# A Nanobody on the Helical C-Terminal Surface of an AraC/XylS-Type Domain

The surface that the binder covers is built from helical stretches and the loops that join them, ending in the target's C-terminal tail. It is mixed in character: exposed hydrophobic and aromatic side chains sit among arginines, lysines and acidic residues. The target is the HTH araC/xylS-type domain-containing protein from Blastocatellia bacterium AA13, and the sequence shown may be one domain of it. Proteins of this family typically regulate transcription by binding DNA.

Target sequence: MDHRIQRAVQFIEANYSKNISLHDLTKCANLSESHFLYLFKLEMKLSPAKYLKRSRIQKAAELLRSNEPVSIKEAMMSVGITDKSNFTRSFKAVFGVSPREYRAGIKEDQ

The binder is a nanobody, a single antibody domain that reaches its target mainly through three variable loops, CDR1 to CDR3. Its residues are numbered sequentially along the chain shown.

Starting nanobody: QVQLVETGGGLVQAGGSLRLSCVASGGSFRIFEMGWFRQAPGKERDFVAGIYLKAGFTYYQDSVKGRFTISRDNAKNTVYLQMNSLKPEDTAVYYCKAAAVSRSRSGSVSRVWGRGTLVTVSS

Here is the predicted structure of the unmutated complex.
């Protein structure tokens, strides 16, 4: 992986819960906007915006799987997503089930 | 109702490999997660590995990490457990388990077990 794209990925992973602008990423990568978008999609197969969204959804799922799971609202807010409808839709796109259904899982034995 | 059929168990020497399969069938439910559990004689049924079918996200009990690999073939409704570097302590009945959602009742999750397949690892 190109080290400039790796730096942008690391920045996203460290800051996914906060607002991230395209300027933040291009500054971190030390690339022009057009070159950054091209190279990021070439290396990652996703736009930076889609990568951030996927990262947030994956992190929310980790919180919901934990031994002491937080509420769905807490997980959503912890990863920087404020729109419940968008969160549910995005979560279903990744996992095929709602956050509530996901939490139930195969390890939830009584 | 979802039904699970495990295959691939048998007798194998320590250090050997074995591949388990679990085929899922059933009409009214959509399976979103599958996994493997095992039960050694006189012990409780313990988690081994799990997979979320759409995302392909996998997770493992620590004792099997690096030796066992769970995978899926969604076209065949099948989940696999590749078991390498087998040890006598891996001897158990291995059960497939699935979590599924009903098409008719939102938020309701059903959990189904297979009948199990015996794995014996000799020293």
């Amino acid at each position: 992986m190109d080290h400039r794209i790796q730096r942008a990925v690391q920045f996203i992973e460290a800051n996914y819960s906060k607002n991230i602008s395209l300027h933040d990423l291009t500054k971190c990568a030390n690339l022009s906007e057009s070159h950054f978008l091209y190279l990021f999609k070439l290396e990652m197969k996703l736009s930076p915006a889609k990568y951030l969204k996927r990262s947030r959804i994956q992190k929310a799922a980790e919180l919901l799987r934990s031994n002491e799971p937080v509420s769905i609202k807490e997980a959503m807010m912890s990863v920087g997503i404020t729109d419940k409808s968008n969160f549910t839709r995005s979560f279903k796109a990744v996992f095929g089930v709602s956050p509530r259904e996901y939490r139930a899982g195969i390890k939830e034995d009584q | 109702q979802v039904q699970l059929v495990e295959t691939g168990g048998g007798l194998v020497q320590a250090g050997g490999s074995l591949r388990l399969s679990c085929v899922a069938s059933g009409g009214s439910f959509r399976i979103f997660e599958m996994g493997w559990f095992r039960q050694a004689p006189g012990k409780e049924r313990d988690f081994v590995a799990g997979i979320y079918l759409k995302a392909g996200f996998t997770y493992y009990q620590d004792s099997v990490k690096g030796r066992f690999t769970i995978s899926r073939d969604n076209a065949k409704n099948t989940v696999y457990l590749q078991m390498n570097s087998l040890k006598p302590e891996d001897t158990a009945v291995y059960y497939c388990k699935a979590a599924a959602v009903s098409r008719s009742r939102s938020g309701s999750v059903s959990r189904v077990w297979g009948r199990g397949t015996l794995v014996t690892v000799s020293s």

Every structure and every change in binding described here is a model's prediction; none has been observed in an experiment.

In the starting pose, CDR1 and CDR3 lie over the target's Val97, Glu101 and Gly105, while CDR2 covers Val94, Phe95 and Arg65. Lys97 and Arg111 of the binder reach the target's C-terminal end. This design is the first running best.

## Gly35 to Phe with Phe57 to Leu

Gly35 to Phe and Phe57 to Leu, when placed together in the running best, are predicted to shift binding strongly and unfavorably. The running best stands. Gly35, in CDR1, makes only marginal contact with the target's Ile106, and Phe57, in CDR2, lies against Arg65. The model finds no reliable placement for the variant. A large ring in place of glycine may crowd the interface, but the pair leaves the two effects unseparated.

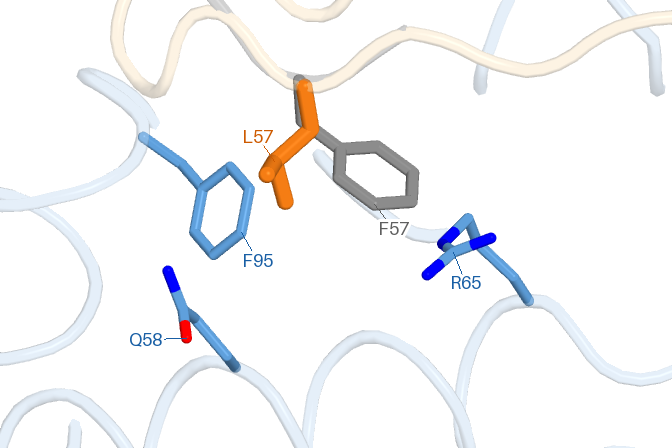
Phe57 to Leu, with the old side chain in gray, the new one in orange and the target's Gln58, Arg65 and Phe95 in blue, the variant being laid onto the earlier pose. Only one of the repeated predictions is pictured each time, with dashes for its possible hydrogen bonds; the description keeps to bonds found in a majority of the models.

## Glu33 to Tyr with Tyr52 to Trp

By the model's reckoning, the variant with Glu33 to Tyr and Tyr52 to Trp is a far weaker binder than the running best, which is kept. Glu33, in CDR1, touches the target's Gly105 and Ile106 and hydrogen-bonds to the backbone of Ile106. Tyr52, in CDR2, lies among Arg65, Phe95 and Tyr102. No dependable pose emerges with the new residues. Both mutations add bulk, and one removes a negative charge; either could plausibly contribute.

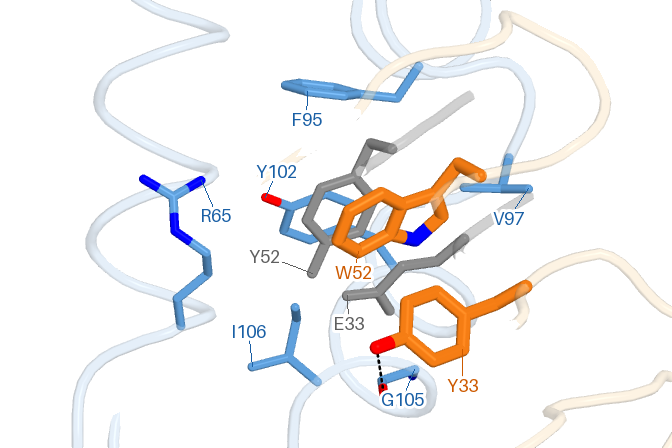
Glu33 to Tyr and Tyr52 to Trp, shown with the target's Arg65, Phe95, Val97, Tyr102, Gly105 and Ile106.

## Phe32 to Asp with Gly35 to Thr

Phe32 to Asp and Gly35 to Thr are evaluated together, and this binder is predicted to bind far more weakly than the running best, which remains in place. Phe32, in CDR1, rests against the target's Val97, Glu101 and Gly105. With aspartate there, the predicted complex is too uncertain to yield contacts. A likely problem is the exchange of a hydrophobic ring for a negative charge near the target's own Glu101, although the threonine's share is unknown.

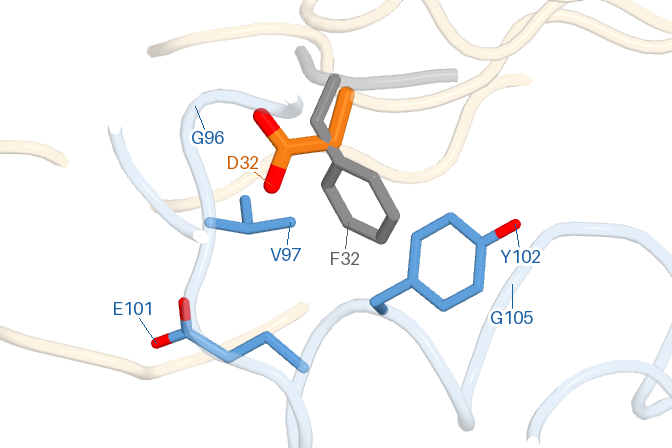
Phe32 to Asp, laid onto the earlier pose beside the target's Gly96, Val97, Glu101, Tyr102 and Gly105.

## Arg111 to Lys

In silico, the affinity of the Arg111 to Lys variant improves over the running best, and the mutation is carried forward. Arg111, in CDR3, hydrogen-bonds to the backbone of the target's Ala104 and Gly105. Lys111 instead reaches Glu108, bonding to its backbone and forming a salt bridge with it. That new pairing of opposite charges may contribute. Elsewhere, Tyr52 gains a hydrogen bond to Tyr102 and Phe57 now touches Arg54, while Phe32 gives up Glu101 and Gly105.

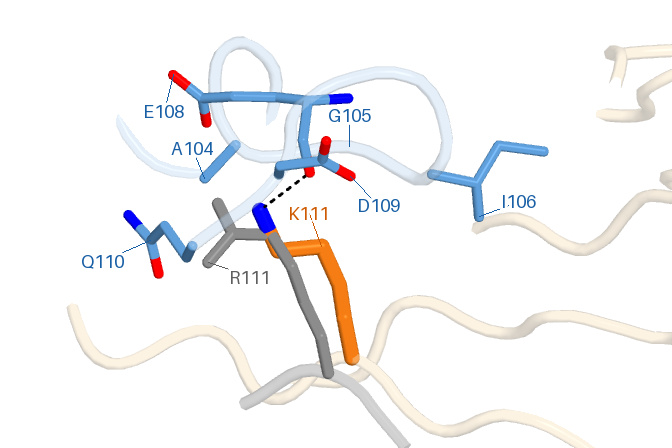
Arg111 to Lys, shown with the target's Ala104, Gly105, Ile106, Glu108, Asp109 and Gln110.

## Gly35 to Lys

Gly35 to Lys, when placed in the running best, is predicted to shift binding strongly and unfavorably, so the running best is unchanged. The glycine has only a slight contact with the target's Ile106, and with lysine the model offers no trustworthy pose. Here the position is tested alone. The long, charged side chain probably does not fit where glycine has none, an explanation that would also suit the larger residues tried earlier.

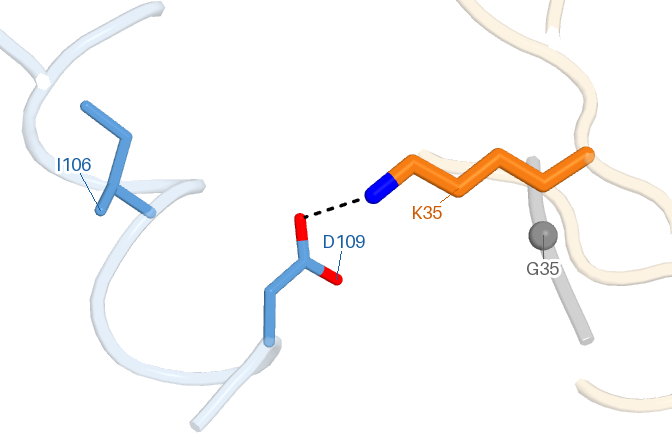
Gly35 to Lys, shown with the target's Ile106 and Asp109.

## Tyr52 to Ala with Ser104 to Thr

By the model's reckoning, the variant with Tyr52 to Ala and Ser104 to Thr is a stronger binder than the running best, and both mutations are carried forward. Tyr52 touches the target's Arg65, Phe95 and Tyr102, with hydrogen bonds to Arg65 and Tyr102; Ala52 keeps only Phe95. Residue 104, in CDR3, has no steady target contact before or after. The local losses do not explain the gain. Elsewhere, Tyr59 now meets Arg65 and Lys111 bonds to the backbone of Lys107, but neither mutation can be credited separately.

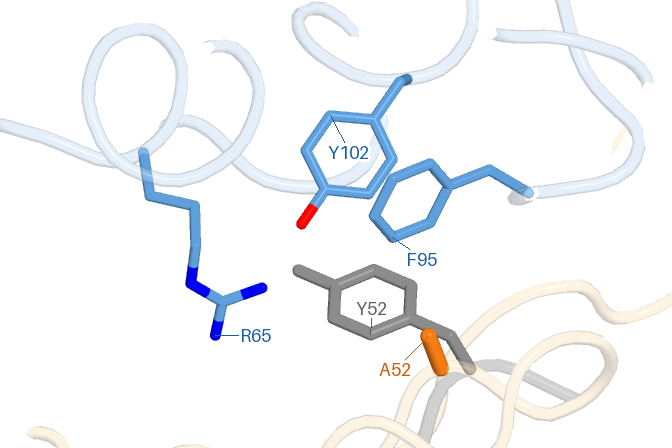
Tyr52 to Ala, shown with the target's Arg65, Phe95 and Tyr102.

## Phe32 to Pro with Val109 to Asp

Phe32 to Pro and Val109 to Asp are evaluated together, and this binder is predicted to bind far more weakly than the running best, which stands. Phe32 now lies against the target's Val97 and Tyr102, and Val109, in CDR3, against Glu101 and Ala104. The variant has no reliably predicted pose. Proline lacks the aromatic ring, and Asp109 would place a negative charge near Glu101; either is a plausible fault.

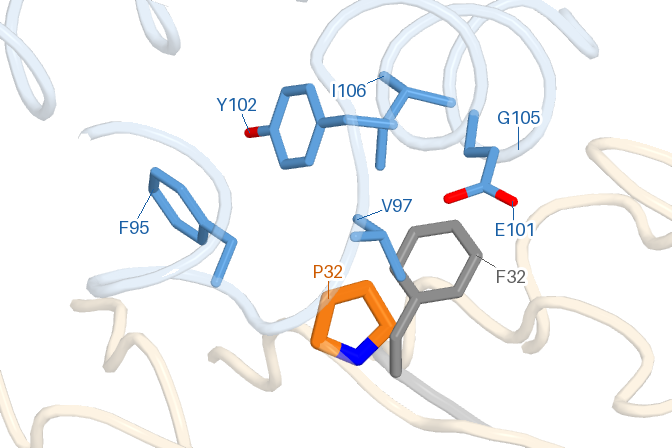
Phe32 to Pro, shown with the target's Phe95, Val97, Glu101, Tyr102, Gly105 and Ile106.

## Phe32 to His with Lys54 to Ile

In silico, the affinity of the variant with Phe32 to His and Lys54 to Ile declines greatly relative to the running best, which is retained. Lys54, in CDR2, touches the target's Phe95 and hydrogen-bonds to the backbone of Ala93; Phe32 covers Val97 and Tyr102. The model cannot place the changed binder with confidence. Histidine keeps a ring but is more polar than phenylalanine, which may suit this hydrophobic contact poorly. Isoleucine's part remains open.

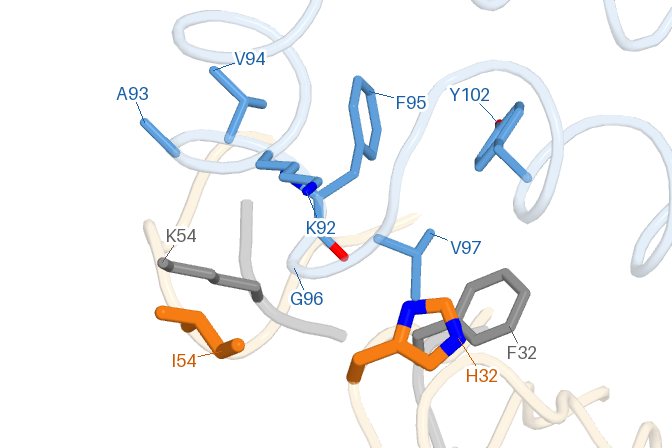
Phe32 to His and Lys54 to Ile, shown with the target's Lys92, Ala93, Val94, Phe95, Gly96, Val97 and Tyr102.

## Lys111 to Arg

Lys111 to Arg, when placed in the running best, is predicted to leave binding about where it was, and the lysine is retained. Lys111 touches the target's Gly105, bonds to the backbone of Lys107 and forms a salt bridge with Asp109. Arg111 bonds instead to the backbone of Tyr102 and Ala104 and lies against Ile106 and Asp109, as the whole pose shifts. Both side chains are long and positively charged, which may be why either serves in this background.

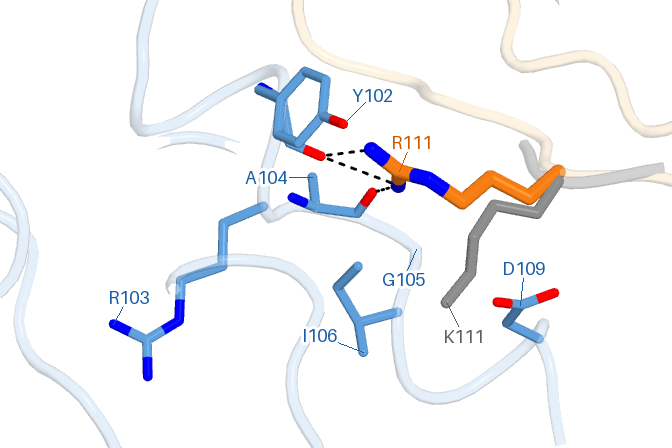
Lys111 to Arg, with the old binder laid onto the new pose and the target's Tyr102, Arg103, Ala104, Gly105, Ile106 and Asp109 drawn.

## Tyr59 to Glu

By the model's reckoning, the Tyr59 to Glu variant is about as good a binder as the running best, which is not replaced. Tyr59, in CDR2, lies against the target's Arg65. Glu59 turns to Lys107 and forms a salt bridge with it, a natural match of charges. Meanwhile Lys111 loses its salt bridge with Asp109 and its bond to the Lys107 backbone, so the gain and the losses may offset each other.

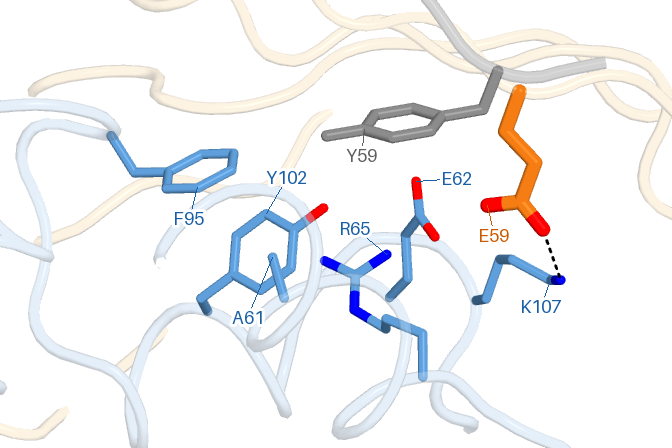
Tyr59 to Glu, shown with the target's Ala61, Glu62, Arg65, Phe95, Tyr102 and Lys107.

## Lys54 to Pro with Ala99 to Gly

Lys54 to Pro and Ala99 to Gly are evaluated together, and this binder is predicted to bind far more weakly than the running best, which stays. Pro54 still touches the target's Phe95 but loses the hydrogen bond to the Ala93 backbone, since its side chain has no polar group. In CDR3, Gly99 loses Ala99's contact with Gly105. The pose shifts, and Phe57 comes away from Val94 and Phe95. Which mutation is responsible cannot be told.

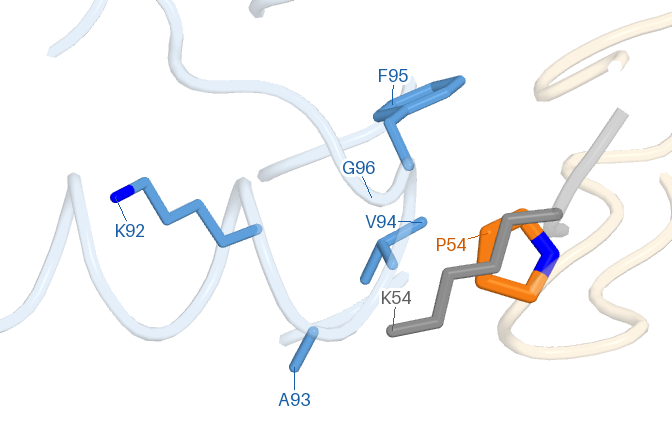
Lys54 to Pro, shown with the target's Lys92, Ala93, Val94, Phe95 and Gly96.

## Phe32 to Met with Gly107 to Ser

In silico, the affinity of the variant with Phe32 to Met and Gly107 to Ser declines greatly relative to the running best, which remains. Phe32 rests on the target's Val97 and Tyr102, while Gly107, in CDR3, hydrogen-bonds through its backbone to Glu101. Neither contact can be followed into the variant, whose pose is unreliable. Methionine is hydrophobic but has no ring, a possible weakness; the serine's effect is not isolated.

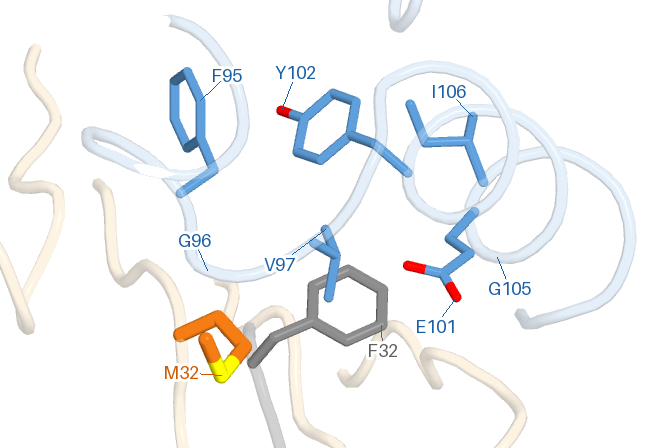
Phe32 to Met, from the variant that also carries Gly107 to Ser, with the target's Phe95, Gly96, Val97, Glu101, Tyr102, Gly105 and Ile106.

## Lys54 to Arg with Tyr59 to His

Lys54 to Arg and Tyr59 to His, when placed together in the running best, are predicted to leave binding about where it was, and neither is carried forward. Arg54 keeps the bond to the backbone of the target's Ala93 and the contact with Phe95, and adds Val94. His59 still lies against Arg65. Arginine preserves the length and positive charge of lysine, which probably helps it stand in.

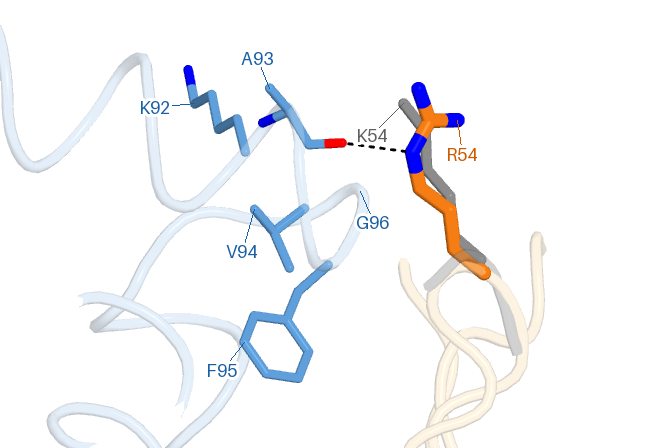
Lys54 to Arg, shown with the target's Lys92, Ala93, Val94, Phe95 and Gly96.

## Phe32 to Met

By the model's reckoning, the Phe32 to Met variant is a far weaker binder than the running best, which is kept. Phe32 contacts the target's Val97 and Tyr102; with methionine, no pose can be trusted. This round tests the mutation without a partner, so the predicted loss belongs to residue 32 itself. Hydrophobicity alone seems insufficient here, and the aromatic ring is the likely missing feature.

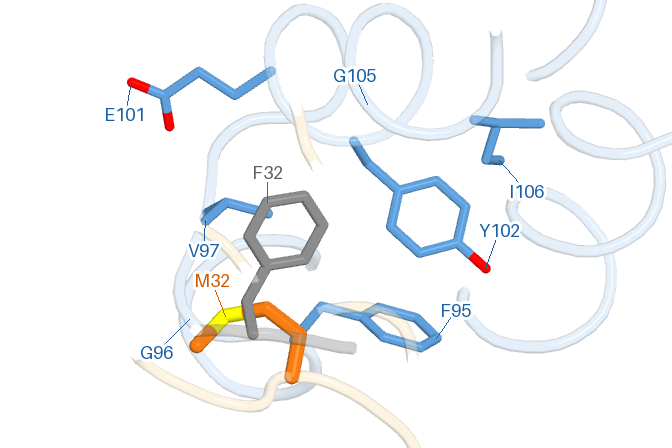
Phe32 to Met as a single mutation, shown with the target's Phe95, Gly96, Val97, Glu101, Tyr102, Gly105 and Ile106.

## Phe32 to Leu with Phe57 to Asn

Phe32 to Leu and Phe57 to Asn are evaluated together, and this binder is predicted to bind far more weakly than the running best, which stands. Phe57 now spans the target's Arg54, Gln58, Val94 and Phe95, and Phe32 covers Val97 and Tyr102. The variant's placement is too doubtful to show what replaces them. Both mutations remove an aromatic ring, and asparagine is also polar, so either site could be at fault.

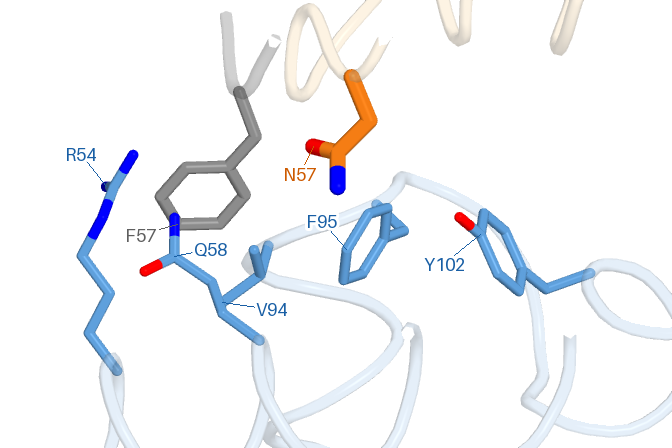
Phe57 to Asn, shown with the target's Arg54, Gln58, Val94, Phe95 and Tyr102.

## Phe57 to Ala

In silico, the affinity of the Phe57 to Ala variant declines greatly relative to the running best, which is retained. Ala57 still touches the target's Arg54 and Gln58 but loses Val94 and Phe95. Lys54 also loses its bond to the Ala93 backbone. As a single mutation, this ties the predicted loss to residue 57, where alanine is probably too small to fill the space of the phenylalanine ring.

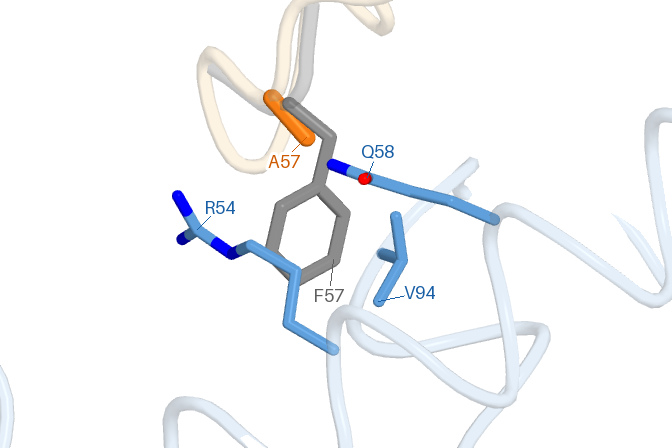
Phe57 to Ala, with the old binder laid onto the new pose and the target's Arg54, Gln58 and Val94 drawn.

## Lys54 to Asp with Tyr59 to Thr

Lys54 to Asp and Tyr59 to Thr, when placed together in the running best, are predicted to shift binding strongly and unfavorably, and the running best is unchanged. Lys54 bonds to the backbone of the target's Ala93 and touches Phe95; Tyr59 meets Arg65. No credible pose shows where the new residues go. Aspartate is shorter than lysine and carries the opposite charge, a plausible handicap, but threonine is not tested separately.

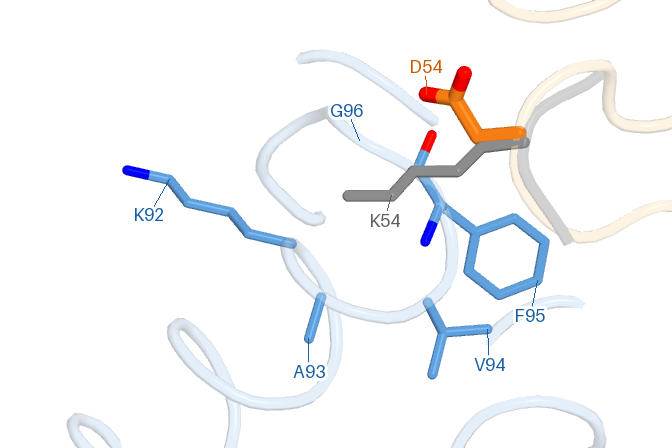
Lys54 to Asp, laid onto the earlier pose beside the target's Lys92, Ala93, Val94, Phe95 and Gly96.

## Lys54 to Met with Lys97 to Ser

By the model's reckoning, the variant with Lys54 to Met and Lys97 to Ser is about as good a binder as the running best, which is not replaced. Met54 keeps the contact with the target's Phe95 but not the bond to the Ala93 backbone. In CDR3, Lys97 hydrogen-bonds to the backbone of Ile106, whereas Ser97 has no steady contact. Lys111 now bonds to that same backbone, which may compensate in part.

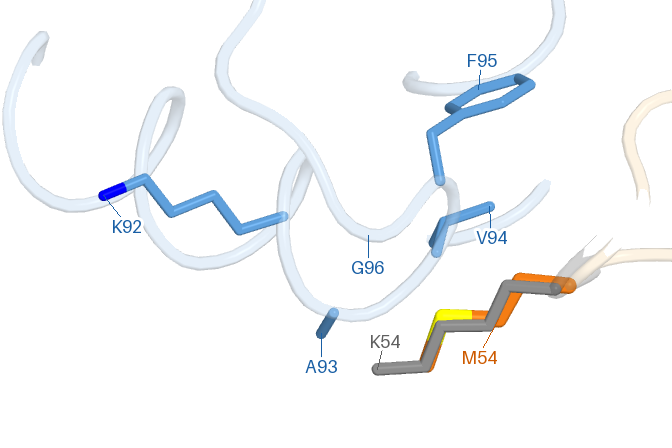
Lys54 to Met, shown with the target's Lys92, Ala93, Val94, Phe95 and Gly96.

## Phe32 to Arg with Lys54 to Leu

Phe32 to Arg and Lys54 to Leu are evaluated together, and this binder is predicted to bind far more weakly than the running best, which stands. Phe32's contacts with the target's Val97 and Tyr102, and Lys54's with Ala93 and Phe95, have no reliable counterpart in the variant. Arginine replaces a hydrophobic ring with a flexible, charged chain, a likely drawback, while leucine's contribution stays unresolved.

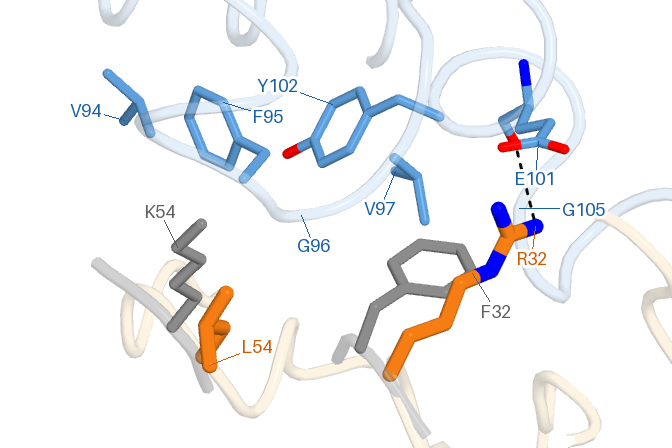
Phe32 to Arg and Lys54 to Leu, shown with the target's Val94, Phe95, Gly96, Val97, Glu101, Tyr102 and Gly105.

## The Overall Best Design

The best design carries Arg111 to Lys, Tyr52 to Ala and Ser104 to Thr. It is predicted to bind far more strongly than the starting nanobody, though its modelled interface earns only moderate confidence.

Best nanobody: QVQLVETGGGLVQAGGSLRLSCVASGGSFRIFEMGWFRQAPGKERDFVAGIALKAGFTYYQDSVKGRFTISRDNAKNTVYLQMNSLKPEDTAVYYCKAAAVSRTRSGSVSKVWGRGTLVTVSS

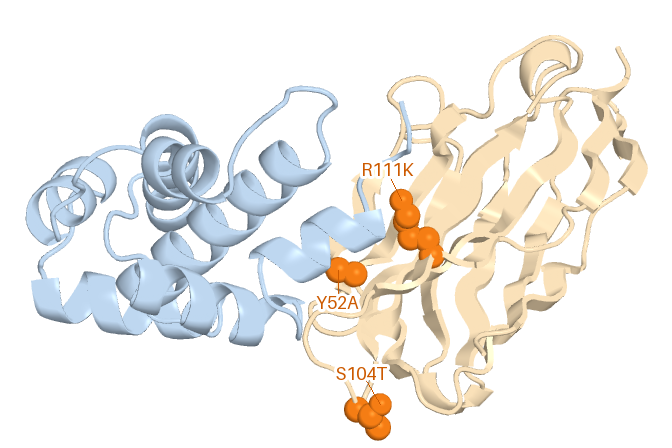
The whole complex, with the target in pale blue, the binder in pale orange and the side chains that differ from the starting design as orange spheres.

## What This Target Wants from a Binder

The predictions favor two phenylalanines as anchors. Phe32 covers the target's Val97 and Tyr102, and every replacement tried there accompanies a large predicted loss; methionine shows this alone. Phe57 fills the area around Arg54, Gln58, Val94 and Phe95, and alanine alone is costly. Both positions call for a large aromatic, hydrophobic side chain. Gly35 is best left as glycine: lysine fails by itself, and phenylalanine and threonine fail in company.

At the target's C-terminal end, residue 111 favors a long, positive side chain. Lysine improves on arginine in the starting background, yet the two are predicted to be equivalent once residues 52 and 104 have changed, so no particular salt bridge looks decisive. At residue 52, alanine belongs to an improved pair and tryptophan to a failed one. This hints that small is better there, without proving it.

Other positions are more forgiving. Residue 54 accepts arginine or methionine, each tested with a partner, which suggests that a long side chain reaching Phe95 matters more than charge. Aspartate and proline appear there only in failed pairs and are risky choices. Residue 59 tolerates glutamate alone and histidine beside Lys54 to Arg. Lys97 seems dispensable when paired with Lys54 to Met.

Glu33, Ala99, Gly107 and Val109 also contact the target, but their mutations are tested only in failed pairs, so keeping them is caution rather than an established rule. In the best model, Glu33 forms a salt bridge with Arg65, a reason to preserve its negative charge. Above all, the predictions advise against trading the aromatic anchors for polar, charged or smaller residues, and against adding a side chain at Gly35.